Student: Which surface does this minibinder cover on its target, a seed-plant glutathione S-transferase?

Target: MADQVVLLDFWPSPFGMRLRIALAEKGVQYEYKDEDLRNKSPLLLQSNPVHKKIPVLIHNGKAVSESLIAVQYIDEVWKDKAPLLPSDPHLRAQARFWADYVDKKMYEIGRKVWTTKGEEQDAAKKEFLECISVLEGELGDKPYFGGKTFGFVDVALIPFYTWLSVYEKFGNFSVEAEHPKFIAWAKRCLEKESVSKSIPDQQKVYDFVLEMRKKLGIE

Starting binder: GRREEAARSFEELARELSESAAEVHRLIAEGATEEEADDPDSPLGRALRRLRERFIDFLMFLMGADEEEAEFLADYAIEQLRRRAR

Tutor: It spans the target's loops around F10 and K53, the helix bearing W114, and the C-terminal stretch from F208 to I218. Much of this surface is hydrophobic, with lysines and arginines scattered around it. Every structure and binding effect we discuss is computed rather than measured.

Student: With the starting binder as the reference, what does F72M do?

Tutor: It is predicted to be strongly deleterious. The binder's F72, in helix 5, lies against target R111 and T115, and with methionine no reliable binding mode emerges. A flat, rigid ring probably covers these side chains better than a flexible chain can.

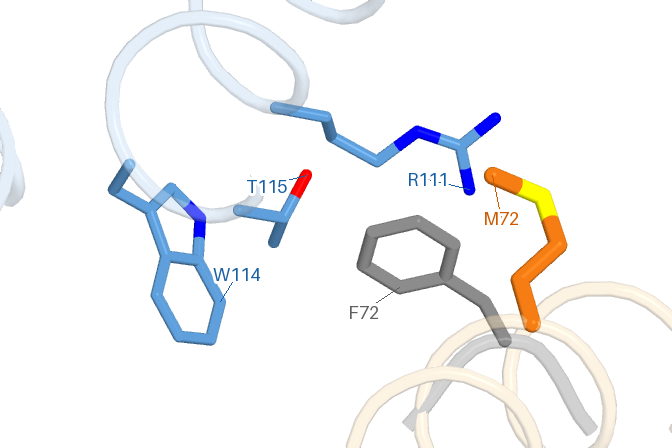
F72M overlaid on the reference pose near target R111, W114 and T115, with the old side chain gray, the new one orange and target residues blue. Each close-up shows one of several predicted models, with close polar atoms joined by dashes; the discussion ignores those that don't recur across predictions.

Student: What about D66E/Y76I?

Tutor: Predicted affinity is far lower, and the binder's placement becomes uncertain. Its loop residue D66 touches target K53 and hydrogen-bonds to the I54 backbone, while its Y76 covers target W114, T115 and M212 and hydrogen-bonds to R213. Glutamate may overreach, and isoleucine lacks both ring and hydroxyl, but either could be responsible.

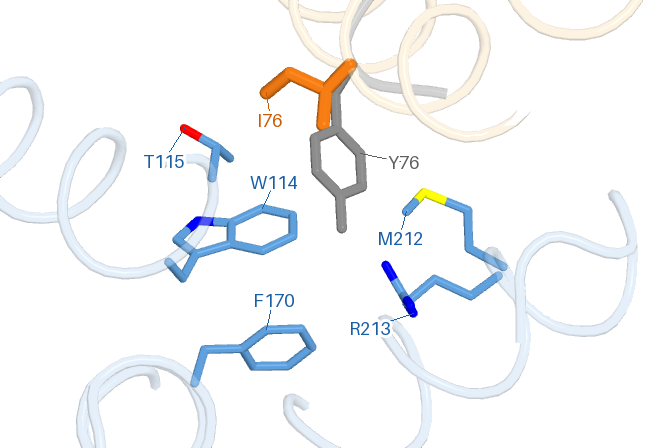
Y76I overlaid on the reference pose near target W114, T115, M212 and R213.

Student: And A6V, in helix 1?

Tutor: This mutant is a better predicted binder. Alanine makes no consistent contact, whereas valine reaches target L37, so its two extra carbons plausibly add a small hydrophobic patch. A6V becomes the reference.

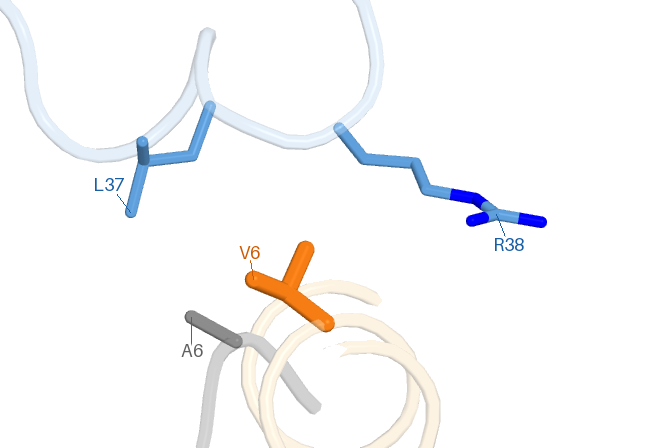
A6V beside target L37 and R38.

Student: How does L73F fare?

Tutor: It is a much poorer predicted binder. The binder's L73 nestles among target F10, W114 and M212, and the mutant has no dependable pose. The site may be shaped for leucine and unable to accommodate a ring.

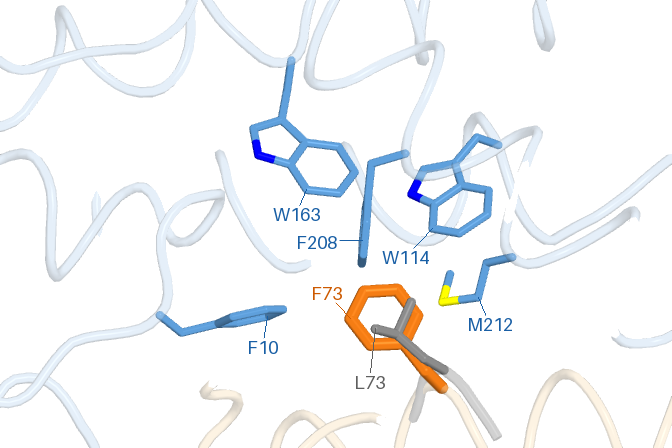
L73F among target F10, W114, F208 and M212.

Student: What happens with S9H/E68R?

Tutor: The pair is predicted to be highly deleterious, leaving the complex poorly defined. The binder's S9 has no regular partner, but its E68 forms a salt bridge with target K53. Arginine would turn that attraction into repulsion, though E68 also sits near the like-charged target E108, and the histidine may contribute.

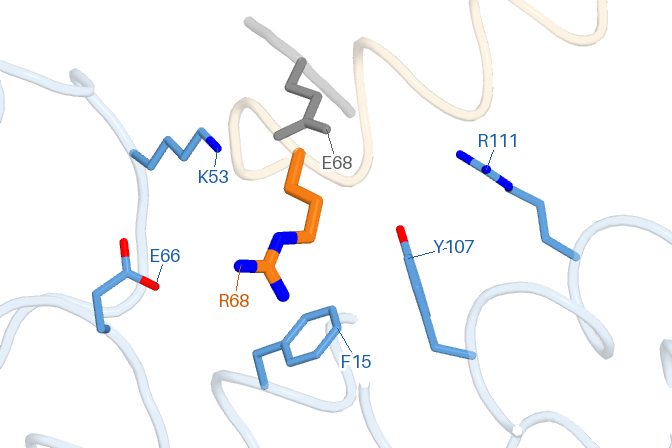
E68R near target K53, Y107 and R111.

Student: And F61Y/Q80E?

Tutor: Predicted affinity is higher. Binder residue 61, in helix 4, rests on target S41 with either ring. Residue 80, in helix 5, keeps its contact with target I218 and, as glutamate, gains a salt bridge to R213. That charge pair is an appealing explanation, although the mutations arrive together. Meanwhile, the binder's E69 switches its hydrogen bond from target S13 to Y107. Both mutations join A6V in the reference.

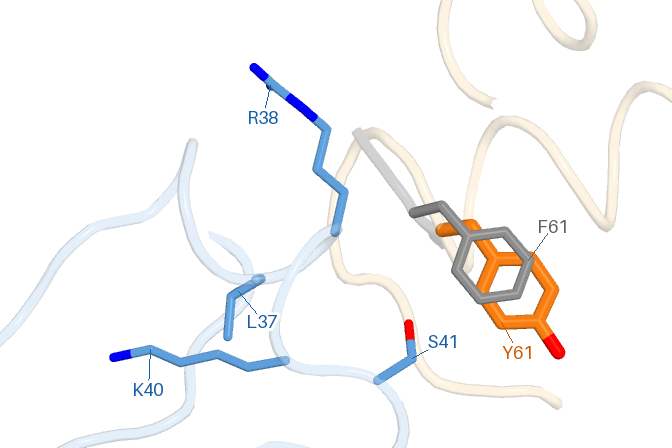
F61Y near target L37, R38, K40 and S41.

Student: What does A77Y do?

Tutor: It lowers predicted affinity sharply. The binder's A77 only grazes target L216 and I218, and with tyrosine the binder finds no clear seat. The gap is probably too small for a ring, which could disturb the neighboring helix 5 contacts.

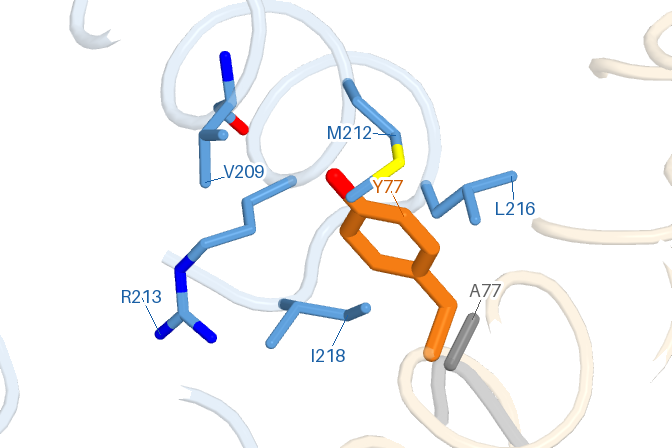
A77Y overlaid on the reference pose near target M212, L216 and I218.

Student: How about L62Y/A65K?

Tutor: This is a far poorer predicted binder, and its pose shifts. Binder residue 62 trades a faint contact with target R38 for faint ones with F10 and L37. In the binder's loop, A65 sits on target F10, whereas lysine merely brushes Y107. New salt bridges form, but the binder's D66 loses its hold on target I54. The added bulk may dislodge this loop, though neither mutation is isolated.

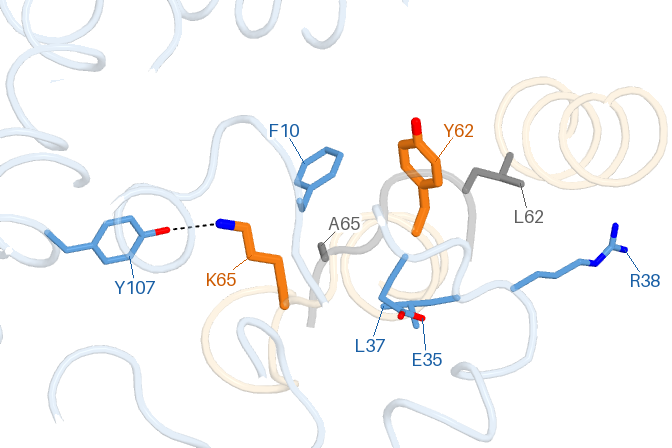
L62Y/A65K near target F10, L37, R38 and Y107.

Student: And Y61Q/L73I?

Tutor: Together they are predicted to be very deleterious, with no trustworthy pose. The binder gives up its ring against target S41 and reshapes its contact with W114 and M212. Isoleucine branches closer to the backbone than leucine, so shape may again matter at 73, but the glutamine could also explain the drop.

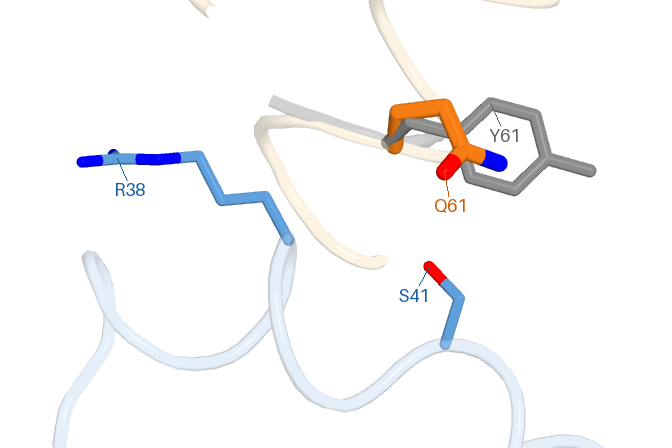
Y61Q overlaid on the reference pose near target R38 and S41.

Student: What comes of H25T/D66Q?

Tutor: Predicted affinity falls steeply, and the docking is unresolved. The binder's H25, in helix 2, hydrogen-bonds to the target's L216 backbone and touches G217; threonine may be too short for that. Glutamine at 66 removes the negative charge beside target K53 and lengthens the side chain bonded to I54. Both mutants that lengthen D66 fare badly, but each carries a second mutation.

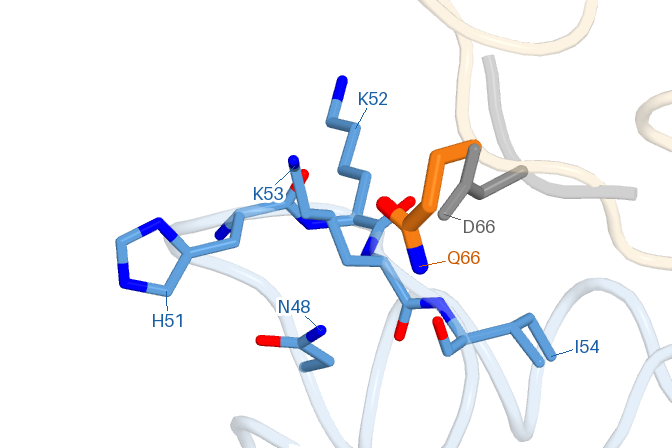
D66Q overlaid on the reference pose near target K52, K53 and I54.

Student: What about A21E?

Tutor: That mutant is a much poorer predicted binder. The binder's A21, also in helix 2, sits against target L216, and glutamate yields no convincing complex. Pressing a larger, charged group against leucine is probably costly, even with target K215 nearby.

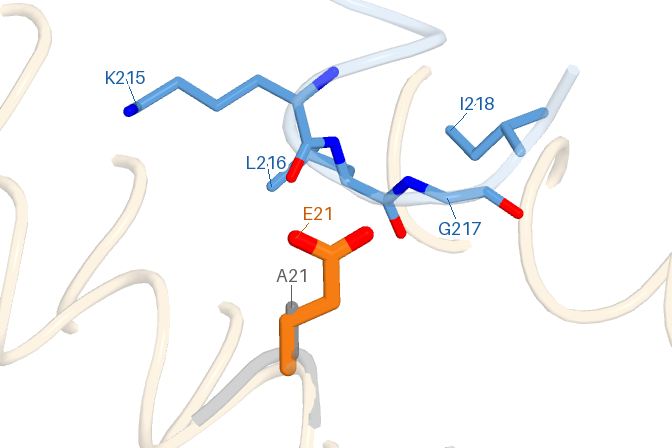
A21E overlaid on the reference pose near target K215, L216 and I218.

Student: And E69W?

Tutor: It is predicted to be beneficial. The binder's E69 touches target F10 and hydrogen-bonds to Y107. Tryptophan instead contacts F10, S13, P14 and W163, and hydrogen-bonds to S13. Its broad ring seems to fill a largely nonpolar pocket while still offering a polar group. The binder's F72 and L73 also gain contacts with target W114 and F208, respectively, although its E68 loses the bridge to K53. E69W is carried into the reference.

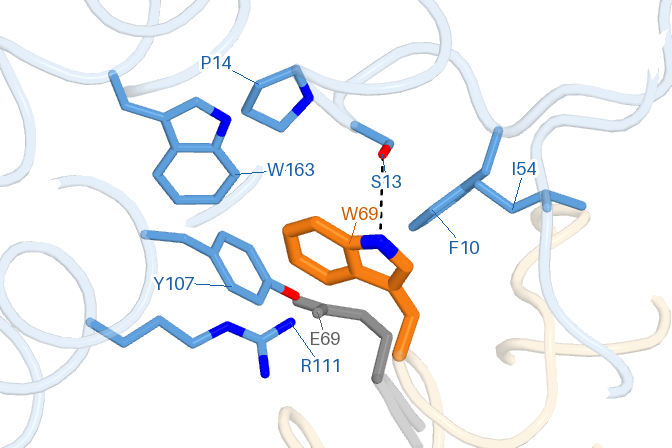
E69W among target F10, S13, P14, Y107 and W163.

Student: What does E80S do?

Tutor: Predicted affinity is much lower, with no settled pose. In this reference, the binder's E80 bridges to both target K117 and R213 and leans on I218. Serine has neither the charge nor the reach. This supports a role for E80, without separating those two properties.

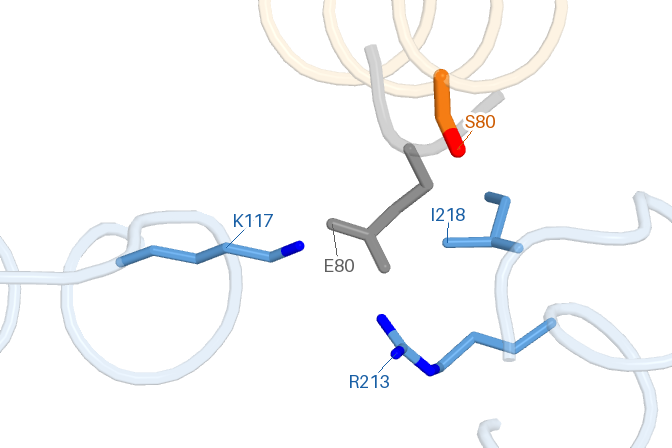
E80S near target K117, R213 and I218.

Student: How does F10L/L17F turn out?

Tutor: The double mutant is a far poorer predicted binder and cannot be placed reliably. In helix 2, the binder's own F10 lies on target R38, and its L17 on target K215 and L216. One position loses a ring that suits arginine, and the other gains a ring that may crowd its neighbors. Their effects cannot be separated.

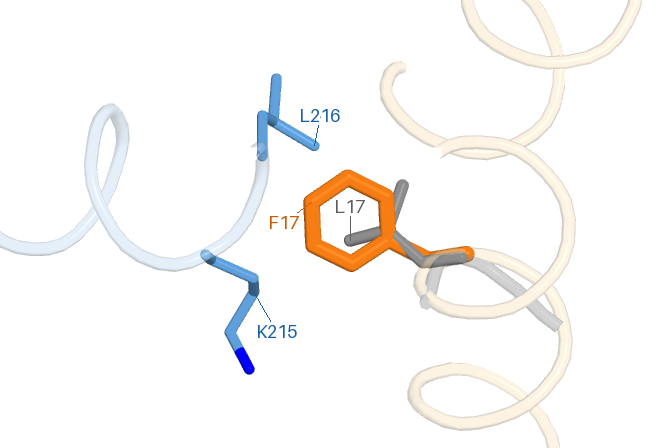
L17F overlaid on the reference pose near target K215 and L216.

Student: And A65V/R83W?

Tutor: It is predicted to be severely deleterious, and the pose is uncertain. The binder's A65 meets target F10, where valine may be too bulky. Its R83, in helix 5, touches target K117 despite their like charges, so removing that charge might seem helpful. The contacts do not reveal which mutation does the damage.

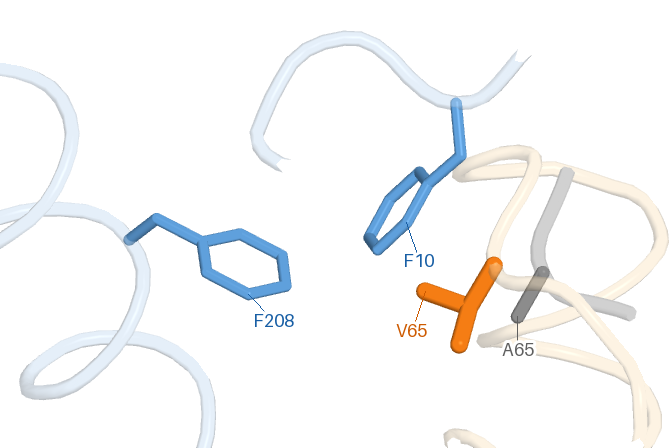
A65V near target F10 and F208.

Student: Which design comes out best overall?

Tutor: A6V/F61Y/E69W/Q80E, a far better predicted binder than the start, with a confidently modelled interface.

Final binder: GRREEVARSFEELARELSESAAEVHRLIAEGATEEEADDPDSPLGRALRRLRERFIDFLMYLMGADEEWAEFLADYAIEELRRRAR

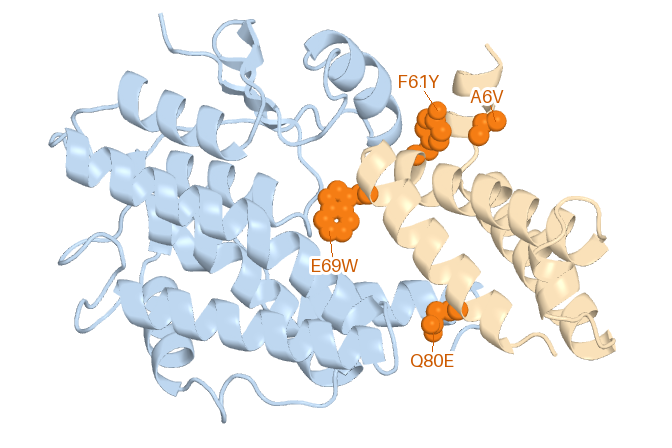
The whole final complex, with the target pale blue, the binder pale orange and side chains that differ from the start as orange spheres.

Student: So what does this target want from a binder?

Tutor: The predictions favor a well-fitted hydrophobic face on the binder's helix 5: tryptophan at 69 for the pocket around target P14 and W163, phenylalanine at 72 over R111 and T115, and leucine at 73 against W114 and M212. They also favor glutamate at 80, between target K117 and R213, and alanine at 21 and 77, near L216. Valine at 6 helps, although its contact does not persist in the final model.

Evidence from paired mutations is less certain, but supports keeping the binder's Y76, its backbone-bonding H25 and D66, a ring at 61, a small residue at 65 and an acid at 68, which finally pairs with target R111. The predictions argue against adding bulk at close contacts, placing charge against target L216, and assuming that one hydrophobic side chain can stand in for another.